Researcher: How does this starting minibinder sit on the flagellar assembly factor FliW from Chloroflexota?

Target: MERTAAATAPLNGAGADYEITVHFAGGLVGCADWEHFDIVTDAELSPLYLINCQDDPSIGFIGADPTVFKPDFCLQLSPEDEEQLGYPEFSDLLVLAIITPASSLGSAAEPTTSATINLLGPLVINLKRGIGRQVIQSEYTAHHSVGG

Starting binder: NKFKEEFKELVEFFKELKRSVEKMIDKYVSEELKEEVKQEAIILIIEYFLYLIEKAIKGKYNKENVEKMKEIIMEEVLKIIEKKEKELKKKKQ

This is the structural model for those sequences.
Amino acid sequence: MERTAAATAPLNGAGADYEITVHFAGGLVGCADWEHFDIVTDAELSPLYLINCQDDPSIGFIGADPTVFKPDFCLQLSPEDEEQLGYPEFSDLLVLAIITPASSLGSAAEPTTSATINLLGPLVINLKRGIGRQVIQSEYTAHHSVGG
Amino acid sequence: NKFKEEFKELVEFFKELKRSVEKMIDKYVSEELKEEVKQEAIILIIEYFLYLIEKAIKGKYNKENVEKMKEIIMEEVLKIIEKKEKELKKKKQ
Repeated sequence: MERTAAATAPLNGAGADYEITVHFAGGLVGCADWEHFDIVTDAELSPLYLINCQDDPSIGFIGADPTVFKPDFCLQLSPEDEEQLGYPEFSDLLVLAIITPASSLGSAAEPTTSATINLLGPLVINLKRGIGRQVIQSEYTAHHSVGG
Repeated sequence: NKFKEEFKELVEFFKELKRSVEKMIDKYVSEELKEEVKQEAIILIIEYFLYLIEKAIKGKYNKENVEKMKEIIMEEVLKIIEKKEKELKKKKQ
């Protein structure tokens, strides 16, 4: 089945932003109570996404397409992942890795102070159905350095 | 989105800086290098943005330092451009 181009075009409006609401049944790993998220989609923020938890509004994340920082990143979905995501088409998916800010600017800083991106547990979102799942990618690390 | 509202100034800073950097790249960088330079520049911009977000969370946000940081970032982007263009010129020889 294909999405009609007119009905799905809003996600890439030039210079416009909007928010999508996504339900993560069972929450995030270790945070089962965090199930409902708003995600800002805005071409001017590309490749970043702003994510806010509706269940605890003090909780927010910055996410990004993992291929920005690891170009050979390849998402693998288990049969359970596919079922929980509503058997998505690849083109329905938005994949976001959560970024953890550095405690200090890392231009010449110690590696332990650099920002990291969690490639081990990306958020995978079926945009057609408005549902998401944190999918474990066991071949990747949770603390991949943003700077390299 | 409460994150966007709370960090409104920093979000606008990111957008403005990205736009400025992309315009500079589009104007001065050889067509064959534009995408590569944009990819390196965006990572740099993201690192500084994340640093500023962390400072804002700790209550240490200073708007004057953000403007100085914009100048530093632009200089670093120029260094990226000079390096890549110099390397391209050597490859064509």

Modeller: Its first helix lies against target Asp42, Glu44, Leu45 and Leu48, and its second covers target Pro47, Ile62, Phe69, Ile99 and Pro101. All structures and outcomes here are computed predictions, untested by experiment.

Researcher: Binder Ile46 packs against target Pro47, Leu48 and Phe69, and Phe49 against Leu48. How would binding shift with Ile46Leu+Phe49Val?

Modeller: It would likely weaken sharply, with no reliable placement predicted. This greasy patch may need Ile's branching, Phe's bulk, or both.

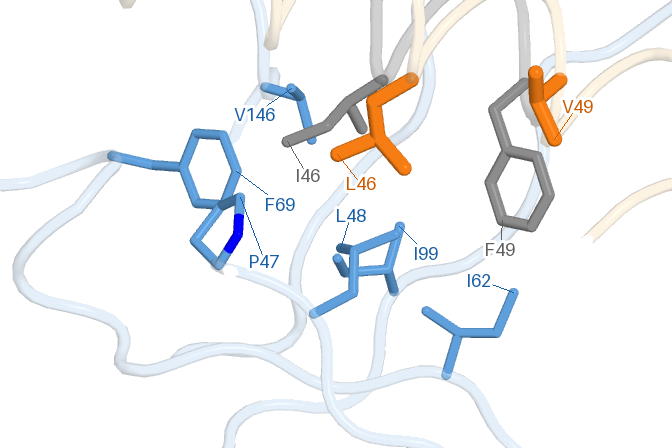
Ile46Leu+Phe49Val near target Pro47, Leu48 and Phe69, with old side chains gray, new ones orange and target residues blue. Here and below, any dashes link polar atoms that lie close in one sampled model; the description keeps to bonds found in a majority of the models.

Researcher: Binder Asn1 hydrogen-bonds to target Glu19, Asp38 and Leu50, while Lys4 pairs with target Asp17. Can Asn1Ser+Lys4Thr out-bind the start, our reference?

Modeller: No, it ties in the prediction. Neither new residue holds a contact, so these terminal interactions seem dispensable.

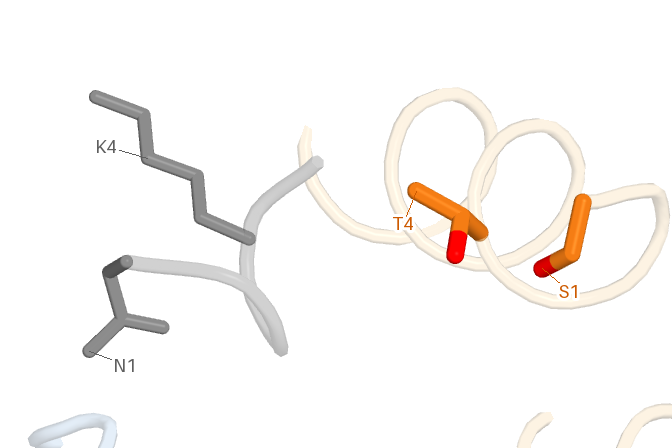
Asn1Ser+Lys4Thr, with the old binder laid onto the new pose and no target residue close enough to draw.

Researcher: Binder Glu47 touches target Val146 and Gly147, and Tyr48 touches target Leu105. Would Glu47Gly+Tyr48Thr be a stronger or weaker candidate?

Modeller: Neither; it seems equivalent. Gly47 grazes target Pro111 and Thr112, and Thr48 has no steady partner, suggesting neither original side chain is essential.

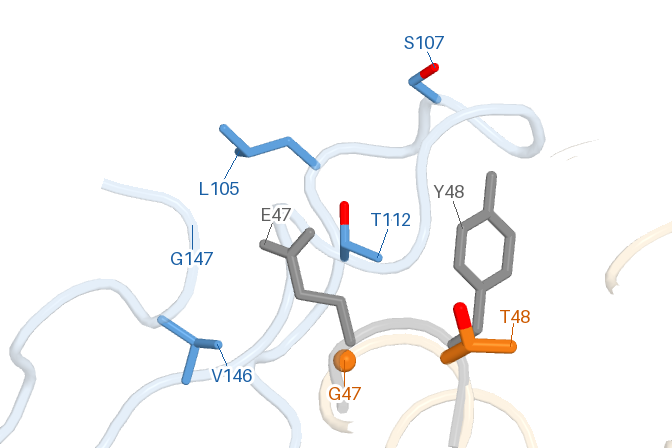
Glu47Gly+Tyr48Thr near target Leu105, Val146 and Gly147.

Researcher: Binder Arg19 forms a salt bridge with target Glu44, and Tyr51 rests on target Ser104 and Leu105. Does Arg19Tyr+Tyr51Phe improve or worsen binding?

Modeller: Neither; the prediction looks neutral. Phe51 moves to target Ala109, Glu110 and Pro111. Tyr19 loses the bridge, but binder Lys15 picks up Glu44, perhaps compensating.

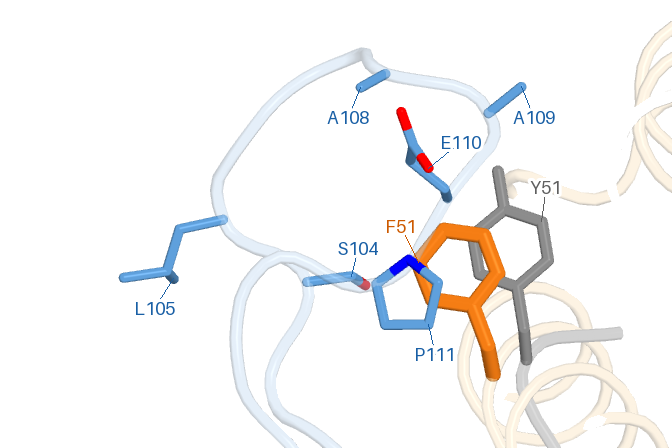
Tyr51Phe near target Ser104, Leu105, Ala109, Glu110 and Pro111.

Researcher: Binder Lys4 touches target Asp17, Val40 and Leu50; the binder's own Leu50 meets target Ile62, Ile99 and Pro101. Lys4Thr+Leu50Met would impair recognition. True?

Modeller: Not true; predicted recognition improves, making this the reference. Thr4 has no steady contact, while Met50 keeps Leu's partners and adds target Thr100 and Ala115. Lys4Thr appeared in an earlier tie, so methionine's flexible reach is the likelier cause, though it isn't isolated.

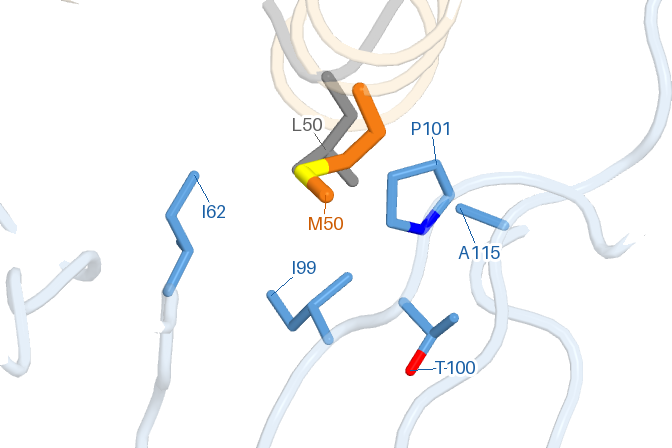
Leu50Met near target Ile62, Ile99, Thr100, Pro101 and Ala115.

Researcher: Binder Asn1 now has no steady partner, while Glu54 touches target Pro101 and hydrogen-bonds to Ser104. What's the effect of Asn1Ser+Glu54Asp?

Modeller: Positive, as predicted, so this becomes the reference, retaining Thr4 and Met50. Ser1 stays free, and Asp54 keeps only Pro101. The contacts don't explain the gain.

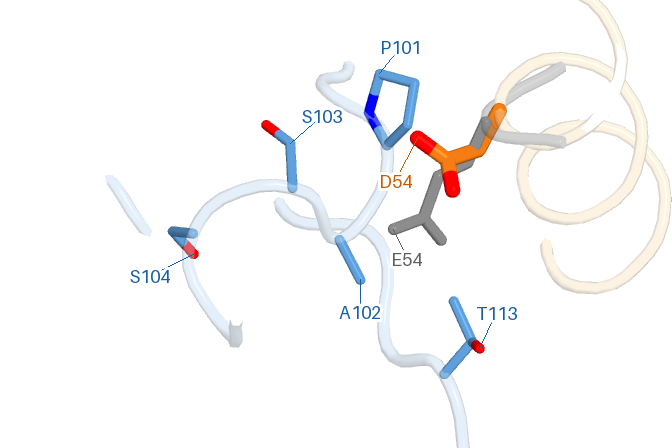
Glu54Asp near target Pro101 and Ser104.

Researcher: Binder Glu47 touches target Val146 and Gly147's backbone; Met69, in the third helix, has no target partner. How would binding shift with Glu47Asp+Met69Ser?

Modeller: It would probably not shift. Asp47 keeps Val146 and hydrogen-bonds to target Ser114 and Ala115, while Ser69 stays uninvolved. Position 47 again looks permissive.

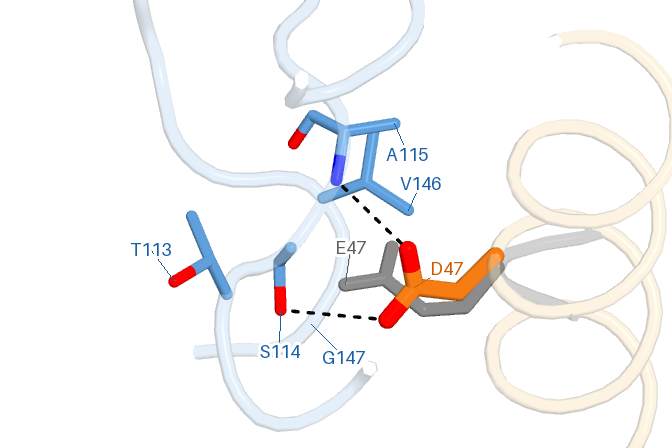
Glu47Asp near target Ser114, Ala115, Val146 and Gly147.

Researcher: Binder Lys2 has no steady contact, and Ile43 nestles against target Phe69 and Val146. Can Lys2Ile+Ile43Pro out-bind the reference?

Modeller: No, it is predicted to fall short. Ile2 reaches target Gly60, but Pro43 loses Val146. Proline also lacks the backbone NH that helices use, and may distort the second helix.

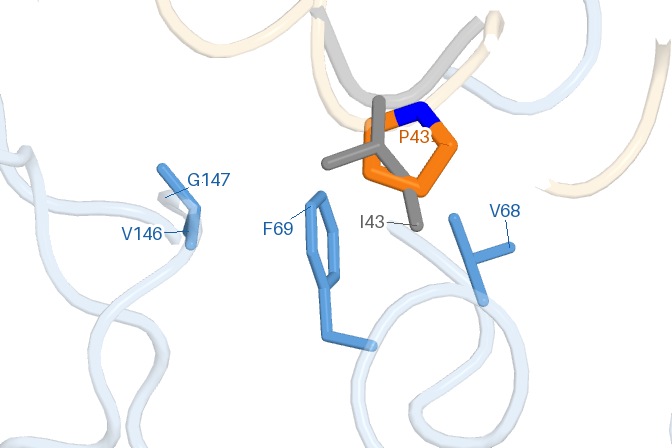
Ile43Pro near target Phe69 and Val146.

Researcher: Binder Phe14 covers target Leu45 and Leu48, and Phe49 covers Leu48 and Ile62. Would Phe14Asn+Phe49Lys be a stronger or weaker candidate?

Modeller: Much weaker, it seems, and the binder shifts position. Asn14 merely brushes target Glu44; Lys49 keeps Leu48 and hydrogen-bonds to the backbone of target Glu44 and Ser46. Polar groups probably cannot replace aromatic cover over these leucines.

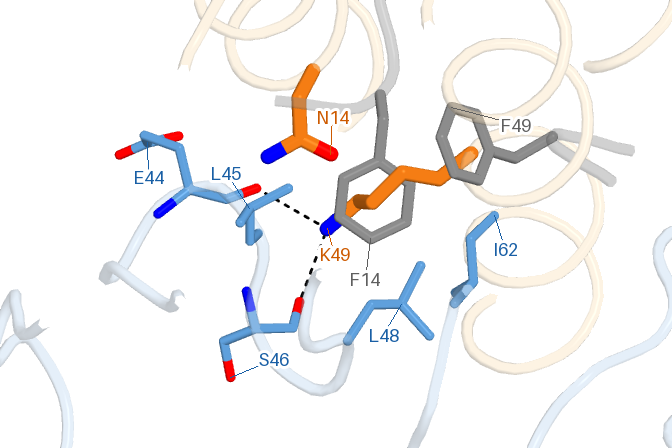
Phe14Asn+Phe49Lys near target Glu44, Leu45, Ser46, Leu48 and Ile62.

Researcher: Binder Ile43 sits on target Phe69 and Val146, while Lys79 has no target partner. Does Ile43Pro+Lys79Glu improve or worsen binding?

Modeller: It is predicted to worsen it. Glu79 makes no contact, and Pro43 again loses Val146. Proline is common to both setbacks, making it the likely cause.

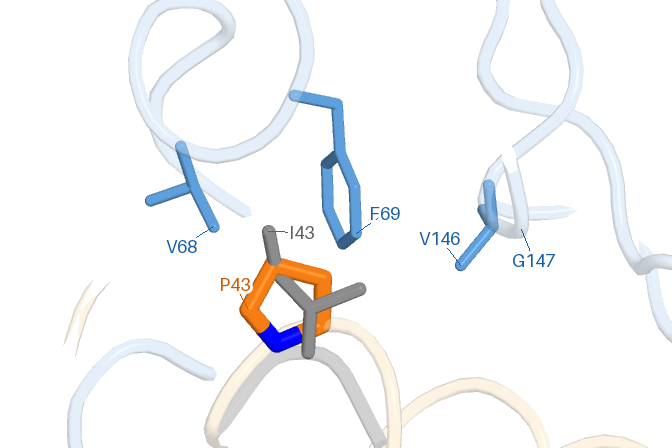
Ile43Pro near target Val68, Phe69, Val146 and Gly147.

Researcher: Binder Ile53 skims target Ile62 and Pro101, and Lys83 is off the interface. Ile53Val+Lys83Arg would impair recognition. True?

Modeller: Not true; modelled recognition stays steady. Val53 still skims Ile62 and Arg83 stays uninvolved, so these conservative swaps probably disturb little.

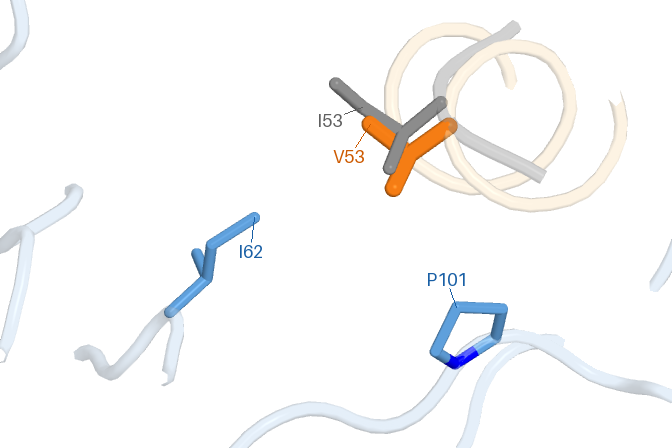
Ile53Val near target Ile62 and Pro101.

Researcher: Binder Arg19 pairs with target Glu44, and Ile53 borders target Ile62 and Pro101. What's the effect of Arg19Glu+Ile53Arg?

Modeller: Strongly negative, by prediction. Glu19 loses the bridge, and Arg53 grazes target Gly60 and Pro101. Losing that bridge was tolerated with Tyr19, so likelier causes are repulsion from Glu44 or Arg53's charge beside a nonpolar surface.

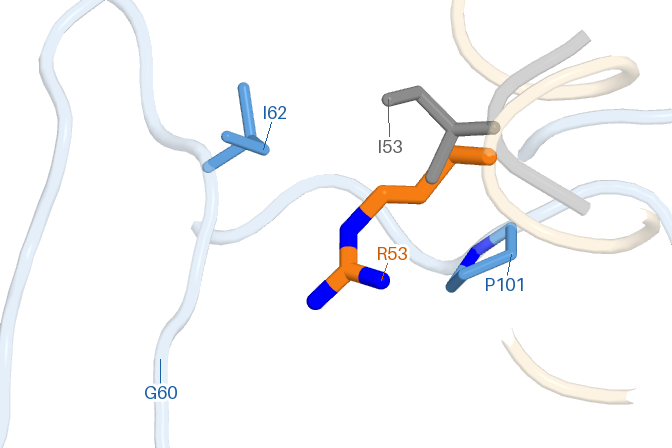
Ile53Arg near target Gly60, Ile62 and Pro101.

Researcher: Binder Lys18 hydrogen-bonds to the backbone of target Ala43 and Ser46, and Asp54 rests on target Pro101. How would binding shift with Lys18Ala+Asp54Thr?

Modeller: It would likely weaken greatly. Ala18 loses its contacts, while Thr54 moves to target Ala102 and Leu105. Lysine's amine suits backbone carbonyls at the end of a target helix, so its loss may matter, though Thr54 could contribute.

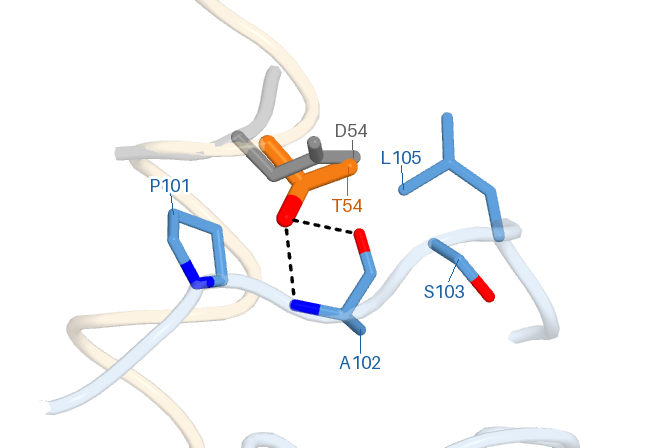
Asp54Thr near target Pro101, Ala102 and Leu105.

Researcher: Binder Lys18 holds that same backbone, and Tyr51 now only brushes target Thr113. Can Lys18Asp+Tyr51Lys out-bind the reference?

Modeller: No, it is predicted to fall far short. Asp18 just grazes target Glu44, and Lys51 has no steady partner. Aspartate cannot donate those hydrogen bonds and brings negative charge to an acidic patch, again implicating position 18.

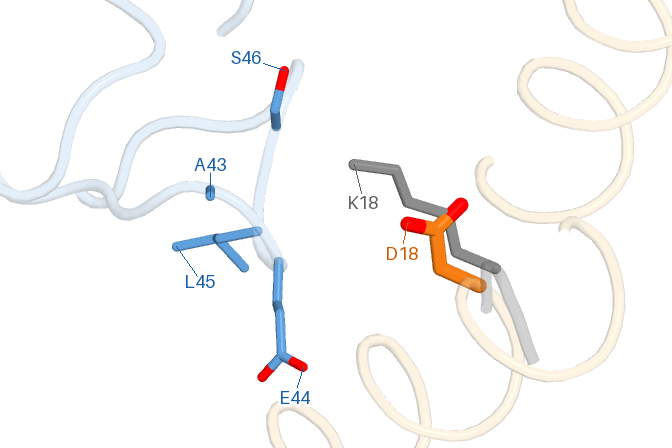
Lys18Asp near target Ala43, Glu44 and Ser46.

Researcher: Binder Ile43 contacts target Phe69 and Val146, and Asp54 contacts target Pro101. Would Ile43Val+Asp54Ile be a stronger or weaker candidate?

Modeller: Weaker, it seems. Val43 keeps both partners, and Ile54 adds target Leu105, so the contacts don't explain it. Valine may fill the space less well, or position 54 may prefer an acid.

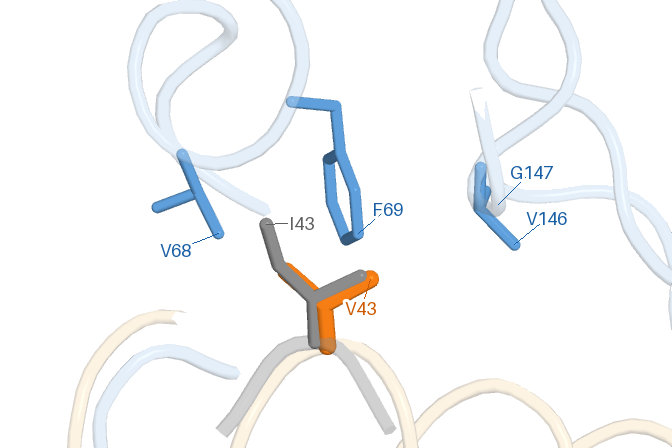
Ile43Val near target Phe69 and Val146.

Researcher: Binder Lys15 pairs with target Asp42 and lies along Glu44 and Leu45; Phe49 covers target Leu48 and Ile62. Does Lys15Leu+Phe49Leu improve or worsen binding?

Modeller: It worsens predicted binding considerably. Leu15 keeps the packing but loses the salt bridge, and Leu49 scarcely reaches Leu48. Either loss could be responsible, though every variant replacing Phe49 fares much worse.

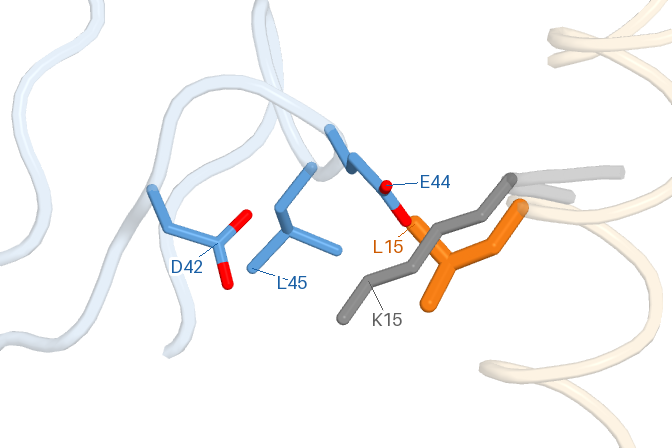
Lys15Leu near target Asp42, Glu44 and Leu45.

Researcher: Which design comes out best overall?

Modeller: The one carrying Asn1Ser+Lys4Thr+Leu50Met+Glu54Asp, predicted to be far better than the start, with a confidently modelled interface.

Final binder: SKFTEEFKELVEFFKELKRSVEKMIDKYVSEELKEEVKQEAIILIIEYFMYLIDKAIKGKYNKENVEKMKEIIMEEVLKIIEKKEKELKKKKQ

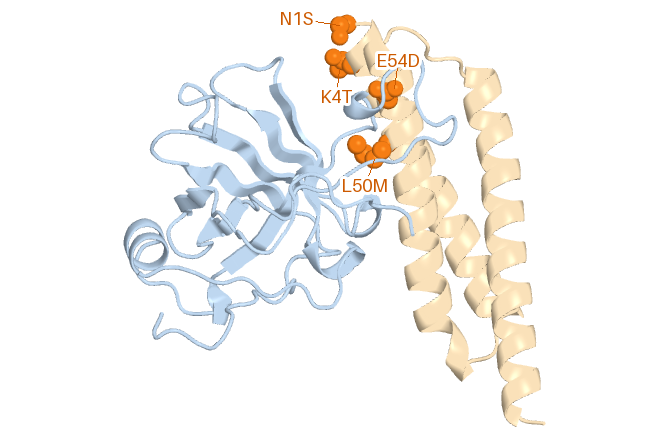
The final complex, with the target pale blue, the binder pale orange and side chains that differ from the start as orange spheres.

Researcher: What does this target want from a binder?

Modeller: The predictions favor a nonpolar core: binder Phe14 and Phe49 over target Leu48, Ile43 and Ile46 against target Phe69, and Met50 reaching across target Ile62, Ile99 and Pro101. Beside it, they favor binder Lys15 facing target Asp42, Lys18 bonding to the backbone of target Ala43 and Ser46, and Asp54 by target Pro101. Binder positions 1, 4, 47 and 48 look tolerant.

Since substitutions come in pairs, individual roles remain inferences. Still, the predictions argue against smaller or polar replacements for the binder's core phenylalanines, proline at 43, arginine at 53, and acids at 18 or 19, facing the target's acidic patch.